The target is an acyl carrier protein from the Terrabacteria group.

Target sequence: MKDRILNILKSMDDSVDYVSETKLIDDKVIDSLTLTALISELESEFNIEIDMDDIVPENFNSVDAMTELVERLQDEQ

Starting antibody Fv, with heavy chain (HC) and light chain (LC) each numbered sequentially: VH: QVQLVQSGAEVKKPGSSVKVSCKASGGTLNSPELSWVRQAPGQGLEWMGGILTSVDMTNYAQKFQGRVTITADESSAYMELSSLRSEDTAVYYCATWVREPGGQETNYWGQGTLVTVSS VL: DIQMTQSPSTLSASVGDRVTITCRASQNIFNKLAWYQQKPGKAPNLLIYKASNLQTGVPSRFSGSGSGTEFTLTISSLQPDDLATYYCQQDNLIQTFGQGTKVEVK

Computed backbone of the complex, before any changes:
Amino acid sequence: MKDRILNILKSMDDSVDYVSETKLIDDKVIDSLTLTALISELESEFNIEIDMDDIVPENFNSVDAMTELVERLQDEQ
Amino acid sequence: QVQLVQSGAEVKKPGSSVKVSCKASGGTLNSPELSWVRQAPGQGLEWMGGILTSVDMTNYAQKFQGRVTITADESSAYMELSSLRSEDTAVYYCATWVREPGGQETNYWGQGTLVTVSS
Amino acid sequence: DIQMTQSPSTLSASVGDRVTITCRASQNIFNKLAWYQQKPGKAPNLLIYKASNLQTGVPSRFSGSGSGTEFTLTISSLQPDDLATYYCQQDNLIQTFGQGTKVEVK
Repeated sequence: MKDRILNILKSMDDSVDYVSETKLIDDKVIDSLTLTALISELESEFNIEIDMDDIVPENFNSVDAMTELVERLQDEQ
Repeated sequence: QVQLVQSGAEVKKPGSSVKVSCKASGGTLNSPELSWVRQAPGQGLEWMGGILTSVDMTNYAQKFQGRVTITADESSAYMELSSLRSEDTAVYYCATWVREPGGQETNYWGQGTLVTVSS
Repeated sequence: DIQMTQSPSTLSASVGDRVTITCRASQNIFNKLAWYQQKPGKAPNLLIYKASNLQTGVPSRFSGSGSGTEFTLTISSLQPDDLATYYCQQDNLIQTFGQGTKVEVK
């Protein structure tokens, strides 16, 4: 799962070391346009629904956090 | 409970810009999302864009991309629409979604701001 | 952007009638659908959120159903106070409204 999320991120911007980043949102490594596209790709790839309440720095600051979010949403839905 | 108060009506010439404000009268804007929606006379509702304050993310409807800018501070939000045309004559609303205790959702709307674009 | 298509555009019904308004999304929106009532000269008023949840203070004759791409607002017994224009809205990050359904009494 983490590798699939990494592939999505790299398809949007392959210059970032996503494995090491823990402040993707806080340091604005991912901008507004990229985050919008990322959410859409995650929803499509994993057949999940991401609500506005899920769109917080804690869930998007790292690939590990995104992986936990996706796993939780798949289990709930 | 949130009360949203918008700036007053404006008359603008084609080609100019307008900036409408929306203020939370009960304190800070404490919601995940604030949107701007307009309604031309006799027409339906049209979402223009919104801001998710927790991640400082703005999204715009494709129709307005490049002409609209939405910003916010602790108590207020702003929508600026540039290169105005007569078709931009409308009432402009701000609206915010609020999650209440117990998981209930509601939204609050400002009173609307009439912007008239005429030569 | 996701397109929302409402039908009908205008609806005439008698007091006491069951009224049904449909809203169709151009792609899957799950349950991210709201219904609004708007009366002339006023801001819209939320009726239903997340497709089927009745907002506090809204009469129980209003109900919402559907998921995915097709959604329905039902008024079980039309009242005079229900004369208004109704809008659906998908509430993803880039939101859209349906074109509206004007409900008239006849």

All structures and binding changes described here are computer predictions, not lab measurements.

What happens in the first step, when HC L52I reshapes a side chain in CDR-H2?

Prediction: Binding stays about the same. Leucine packs against target I55, and so does isoleucine. The two are equally large and hydrophobic, and this contact seems to tolerate moving the branch point. The starting antibody remains the best design so far.

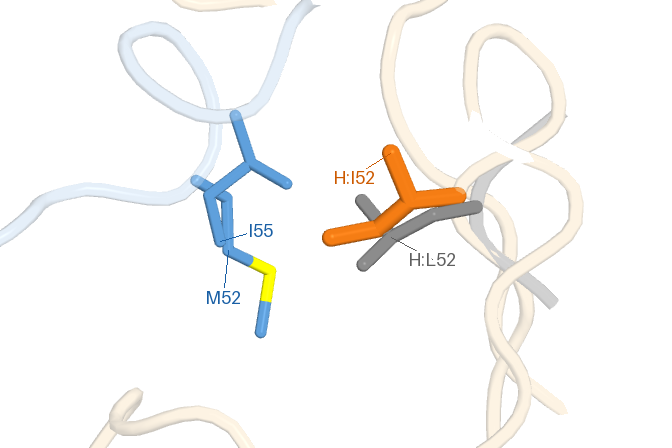
HC L52I beside target M52 and I55, with the old side chain in gray, the new one in orange and target residues in blue. Each close-up shows one of several predicted models, with close polar atoms joined by dashes; a bond that most other predictions lack is treated as absent in the text.

How does the complex respond to HC R99E, a charge reversal in CDR-H3?

Prediction: Its stability hardly changes, and arginine stays. HC R99 packs against target D53 and forms a salt bridge with it, whereas glutamate puts two negative charges close together. That would normally be unfavorable, so the result suggests that this pairing contributes little.

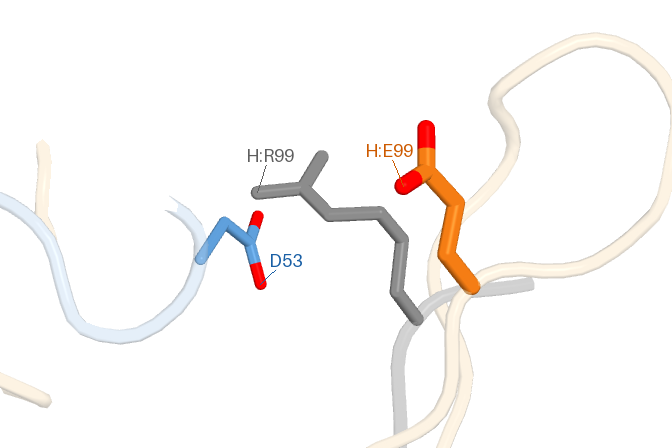
HC R99E with target D53.

What does LC K32R, which keeps a positive charge in CDR-L1, do to binding?

Prediction: There is no real gain or loss. Both residues form a salt bridge with target E43, pack against target E49 and hydrogen-bond to the backbone of target I50. A new salt bridge elsewhere, from HC R99 to target D51, brings no evident benefit. Lysine is retained.

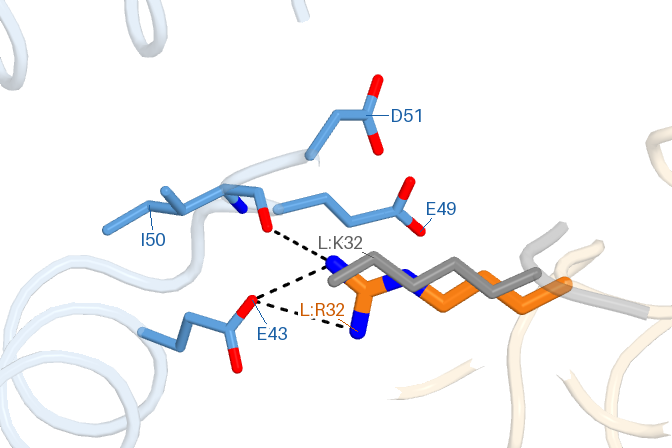
LC K32R among target E43, E49, I50 and D51.

What about HC V55D, which places an acid in CDR-H2?

Prediction: The substitution is predicted to weaken binding severely and is discarded. Valine nestles against target I25, L35, I55, V56 and P57, an entirely nonpolar group. With aspartate, the complex cannot be modelled reliably enough to describe new contacts. The likely cost is pulling a charge out of water and into a patch with no polar side chain to receive it.

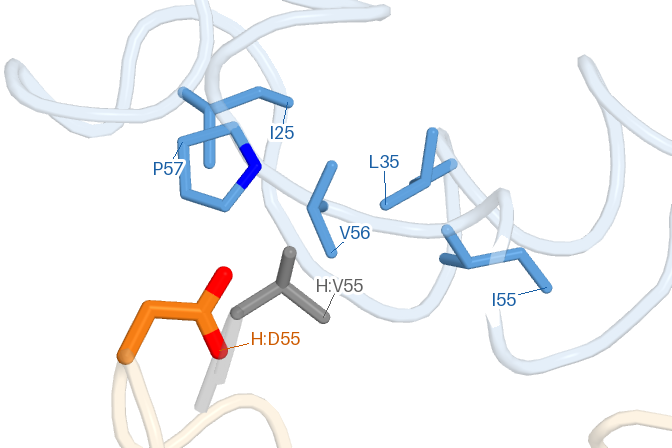
HC V55D with target I25, L35, I55, V56 and P57.

Where does HC R99V leave the design?

Prediction: It finishes level with the best design so far and is not adopted. Valine still packs against target D53 but cannot form the salt bridge, while HC M57 picks up a contact with target T36. The positive charge again looks dispensable.

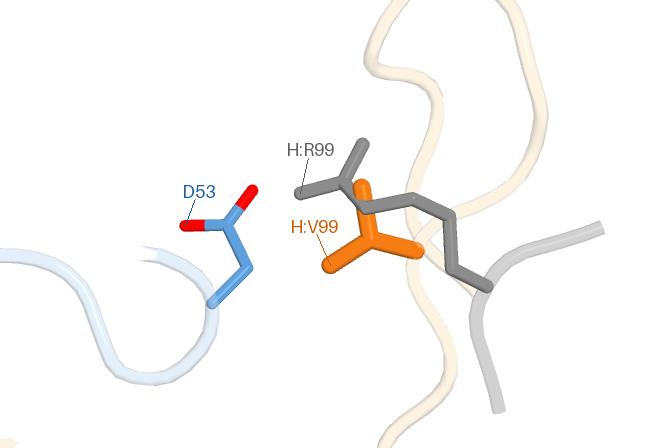
HC R99V next to target D53.

And HC R99G, which removes that side chain altogether?

Prediction: Binding is expected to be essentially unchanged. Glycine only grazes target D53, giving up both the packing and the salt bridge. Even the bulk of arginine apparently matters little, though with nothing gained it stays in place.

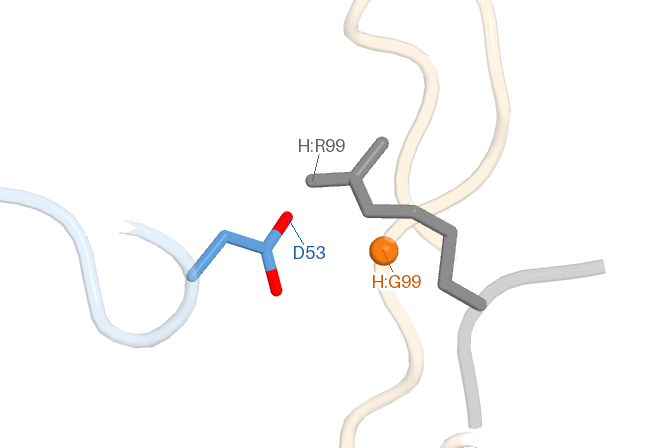
HC R99G and target D53.

What comes of LC N92S in CDR-L3?

Prediction: The effect is neutral, so asparagine remains. It only brushes target E43 and M52, and the smaller serine keeps just the faint contact with M52. HC M57 adds packing against target T36 and I55 without shifting the outcome. Swapping one small polar residue for another probably matters little at a position so loosely engaged.

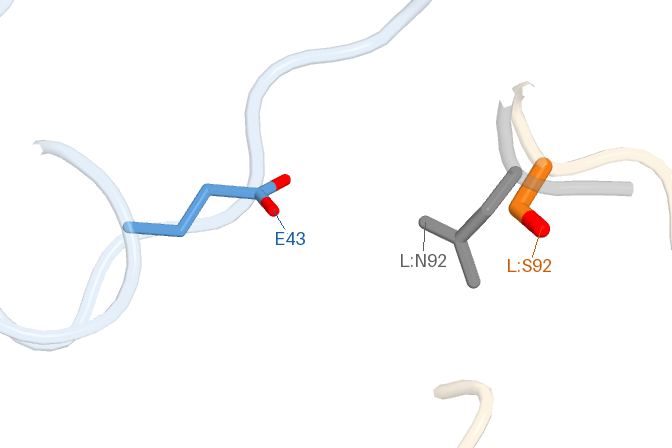
LC N92S near target E43.

How does LC Q95K, a few positions along the same loop, compare?

Prediction: It comes out neither ahead nor behind and is set aside. Glutamine and lysine both make only marginal contact with target M52, and the added charge finds no acidic partner. Elsewhere, LC K32 loses its hydrogen bond to the backbone of target I50 at no apparent net cost.

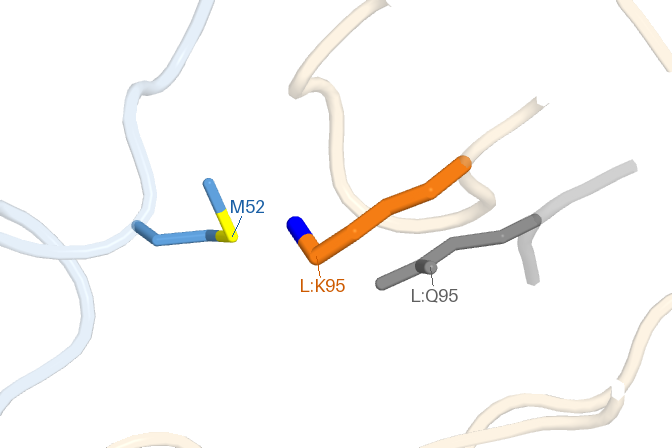
LC Q95K near target M52.

What follows when LC N31Y puts an aromatic ring in CDR-L1?

Prediction: This substitution is predicted to strengthen binding, and it becomes part of the best design so far. Asparagine scarcely reaches target E49, which lies in a strand. With tyrosine, the backbone of LC position 31 forms a hydrogen bond to E49. Since that bond does not involve the ring, tyrosine may help indirectly by settling the loop against the strand.

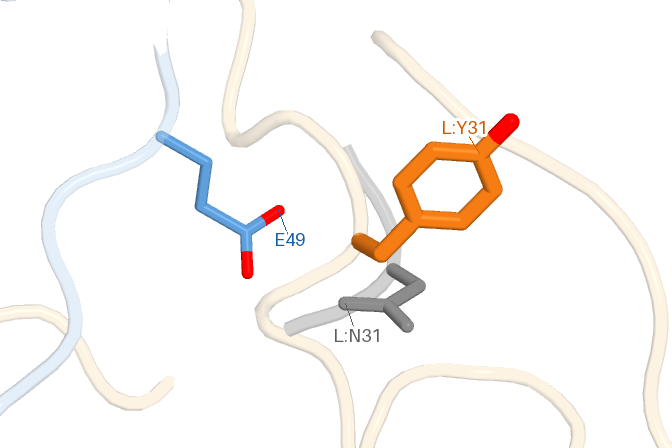
LC N31Y alongside target E49.

With LC Y31 in place, what is the effect of HC E33M in CDR-H1?

Prediction: The modelled complex is about as stable as before. Glutamate packs against target M52, and methionine does the same. A nonpolar neighbor might seem a better match for M52, but glutamate's carbon stem may already supply the contact needed. HC E33 is kept.

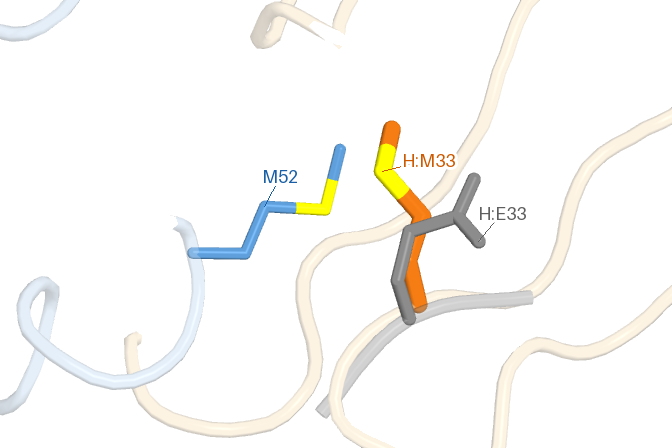
HC E33M against target M52.

How does HC R99Q, a polar but uncharged replacement, fare?

Prediction: It ties with the best design so far and is not carried forward. Glutamine trades arginine's packing and salt bridge for a glancing contact with target D53. The indifference seen at this position thus persists with LC Y31 present.

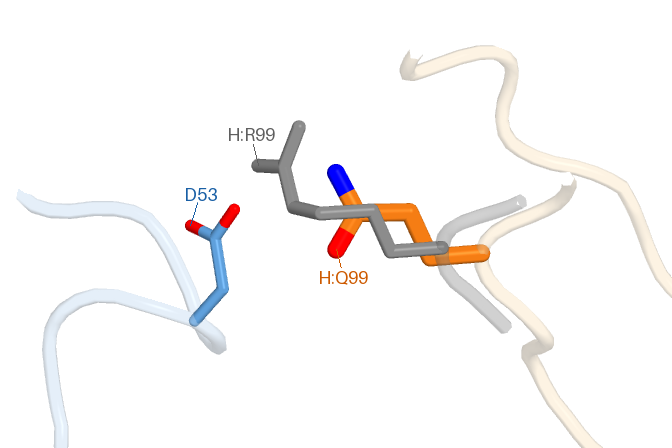
HC R99Q beside target D53.

What does the polar substitution LC L93N do in CDR-L3?

Prediction: The result is a large predicted loss, and leucine stays. Leucine packs against target T36, in a helix, and target I55, in a loop. Asparagine makes only faint contacts with target I39, M52 and I55, and the backbone hydrogen bond from LC Y31 to target E49 disappears too. An amide is probably a poor fit among these greasy side chains, which cannot replace its hydrogen bonds to water.

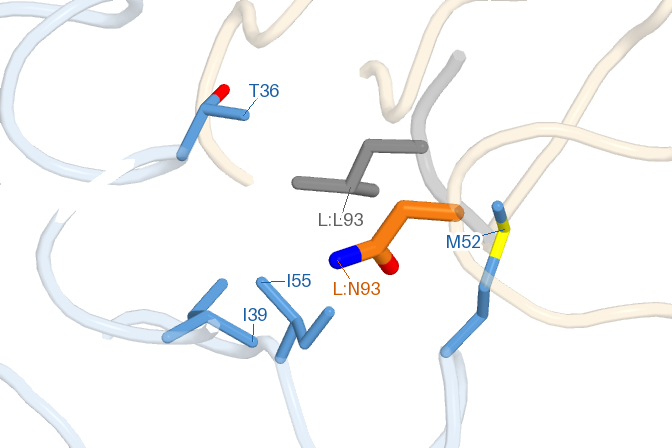
LC L93N among target T36, I39, M52 and I55.

And if the same position becomes small and nonpolar, with LC L93A?

Prediction: Alanine is predicted to impair binding, though less than asparagine, and is also rejected. It loses the packing on target T36 and I55 and only skims target M52. New packing between HC L52 and target M52 does not make up the difference. Together, the two variants suggest that this site needs hydrophobic bulk, and that adding polarity costs more than leaving space empty.

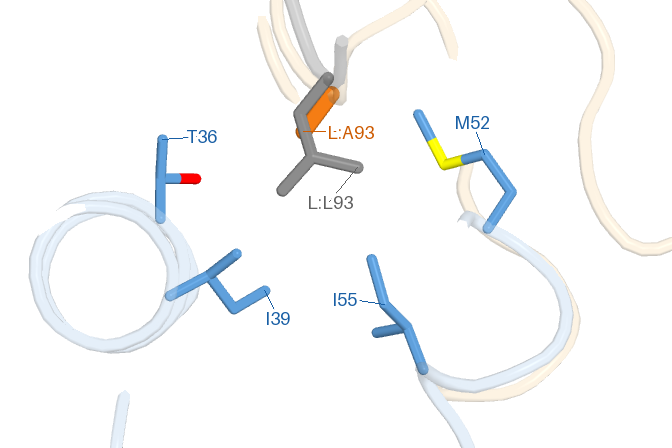
LC L93A with target T36, I39, M52 and I55.

What changes with HC R99K, which offers the same charge on a different side chain?

Prediction: Binding is not expected to shift appreciably, so arginine remains. Lysine forms salt bridges with both target D51 and D53, where arginine pairs with D53 alone. Glutamate, valine, glycine, glutamine and lysine all give similar results here, perhaps because water and salt screen these charges.

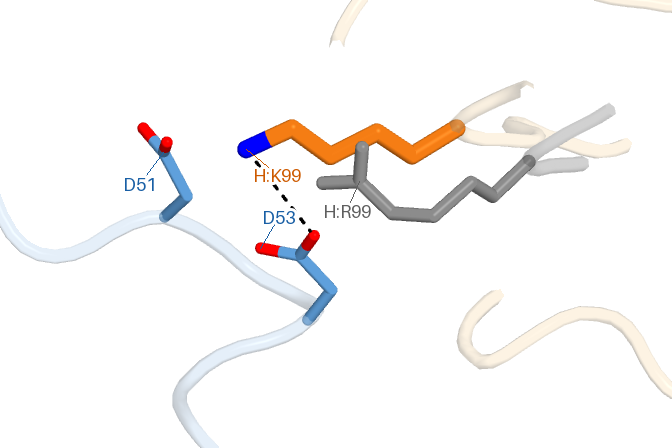
HC R99K with target D51 and D53.

What is the effect of adding a hydroxyl to a CDR-L1 ring with LC F30Y?

Prediction: The substitution is predicted to destabilize the complex and is dropped. In the best design so far, phenylalanine lies against target E43, N47, I48 and E49. Tyrosine keeps only a light touch on N47. The hydrogen bonds from LC Y31 to target E49 and from HC S54 to the backbone of target I55 also vanish, although LC L93 gains packing on target I39. The hydroxyl may not fit where the ring sits, nudging both chains out of position.

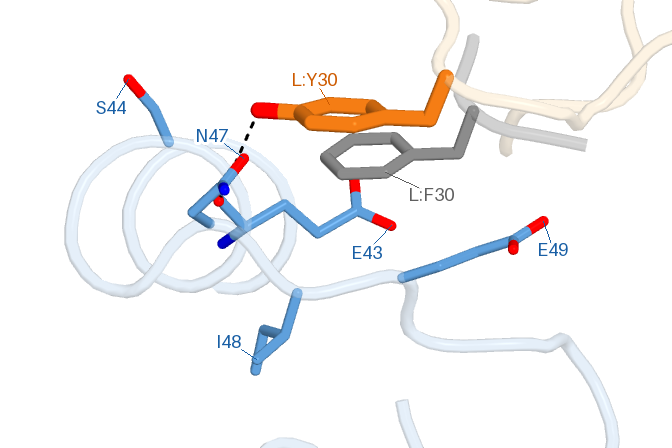
LC F30Y with target E43, S44, N47, I48 and E49.

How does LC Y31H, which changes the ring next door, turn out?

Prediction: Histidine comes out ahead and replaces tyrosine in the best design so far. It keeps the backbone hydrogen bond to target E49 and adds a second one through its side chain. Farther away, HC L52 gains packing on target M52, and LC L93 on target I39 and M52. Histidine's compact ring can donate a hydrogen bond, which suits an acidic neighbor and may help the wider interface fit more closely.

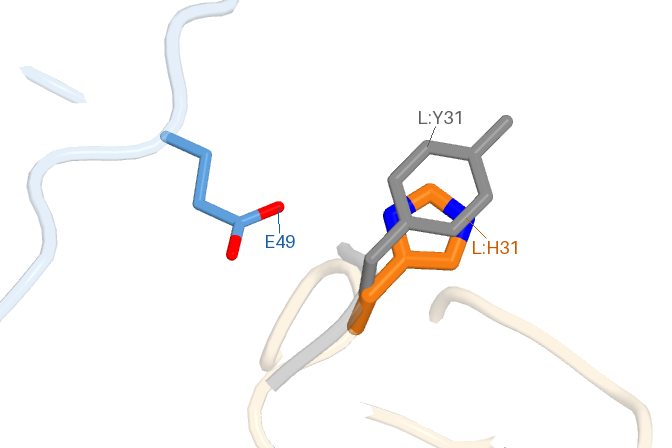
LC Y31H alongside target E49.

With LC H31 now included, what does the larger side chain of HC V55Y do?

Prediction: Tyrosine is predicted to weaken binding, so valine is retained. The ring still packs on target I25, V56 and P57, but a hydrogen bond to the backbone of target I55 replaces valine's packing on that residue. Its neighbors lose contacts: HC L52 no longer packs on target I55, HC S54 loses its hydrogen bond there, and HC D56 loses its salt bridge with target K28. The ring seems too bulky for CDR-H2 to stay seated.

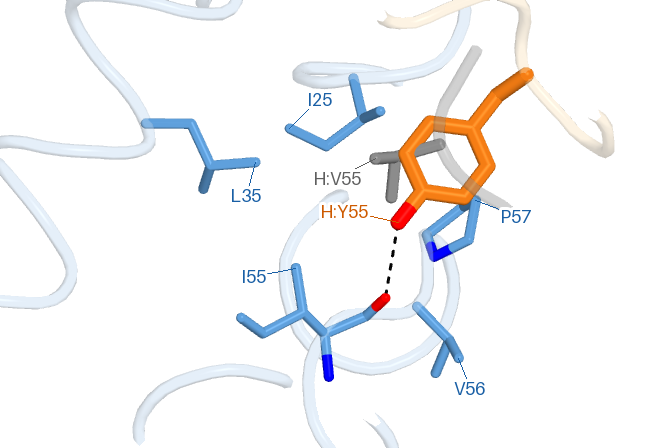
HC V55Y with target I25, L35, I55, V56 and P57.

What happens when HC S54R introduces a long, charged side chain in the same loop?

Prediction: The design falls behind, and serine stays. Serine hydrogen-bonds to the backbone of target I55. Arginine gives up that bond for a salt bridge with target D53 and packing on target V56. Meanwhile, HC L52 loses its packing on target I55, and LC L93 pulls away from target I39 and M52. The close fit that serine allows is probably worth more than a charge pair with D53.

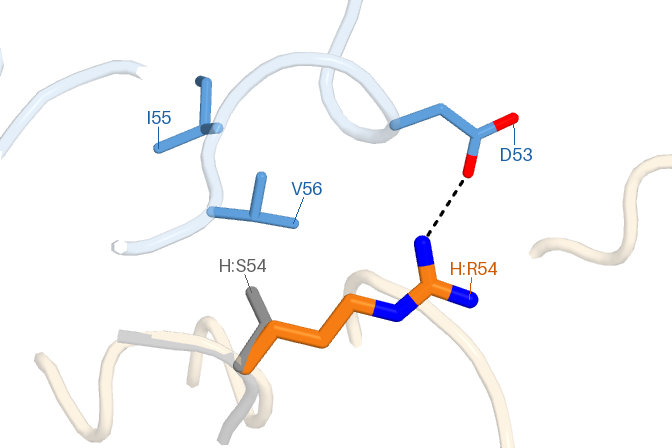
HC S54R with target D53, I55 and V56.

The best design overall differs from the start only by LC N31H, reached by way of tyrosine. Its interface is modelled with confidence, and it shows a large predicted gain in binding over the starting antibody.

Final sequence: VH: QVQLVQSGAEVKKPGSSVKVSCKASGGTLNSPELSWVRQAPGQGLEWMGGILTSVDMTNYAQKFQGRVTITADESSAYMELSSLRSEDTAVYYCATWVREPGGQETNYWGQGTLVTVSS VL: DIQMTQSPSTLSASVGDRVTITCRASQNIFHKLAWYQQKPGKAPNLLIYKASNLQTGVPSRFSGSGSGTEFTLTISSLQPDDLATYYCQQDNLIQTFGQGTKVEVK

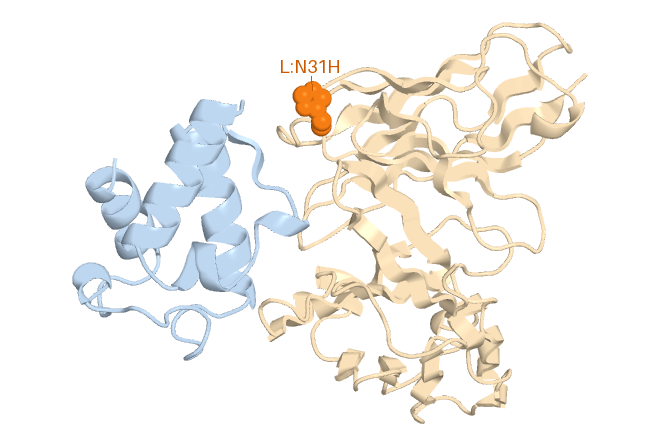
The final complex, with the target in pale blue, the binder in pale orange and the side chain that differs from the start as orange spheres.

For this target, the predictions favor well-fitted nonpolar side chains at three positions: a compact valine at HC 55 against target I25, I55, V56 and P57; a leucine at LC 93 against target T36, I39, M52 and I55; and a phenylalanine at LC 30 against target E43 and N47 through E49. Around these, they favor short-range hydrogen bonds, from histidine at LC 31 to target E49 and from serine at HC 54 to the backbone of target I55. Either lysine or arginine serves at LC 32 beside target E43, as does leucine or isoleucine at HC 52.

The predictions argue against charge or a large ring at HC 55, a polar or undersized residue at LC 93, a hydroxyl on the LC 30 ring and arginine at HC 54. HC 33, HC 99, LC 92 and LC 95 tolerate the substitutions tried. Although the target is acidic, extra salt bridges to its D51 and D53 bring no predicted benefit, and they look like a poor trade for close packing and backbone hydrogen bonds.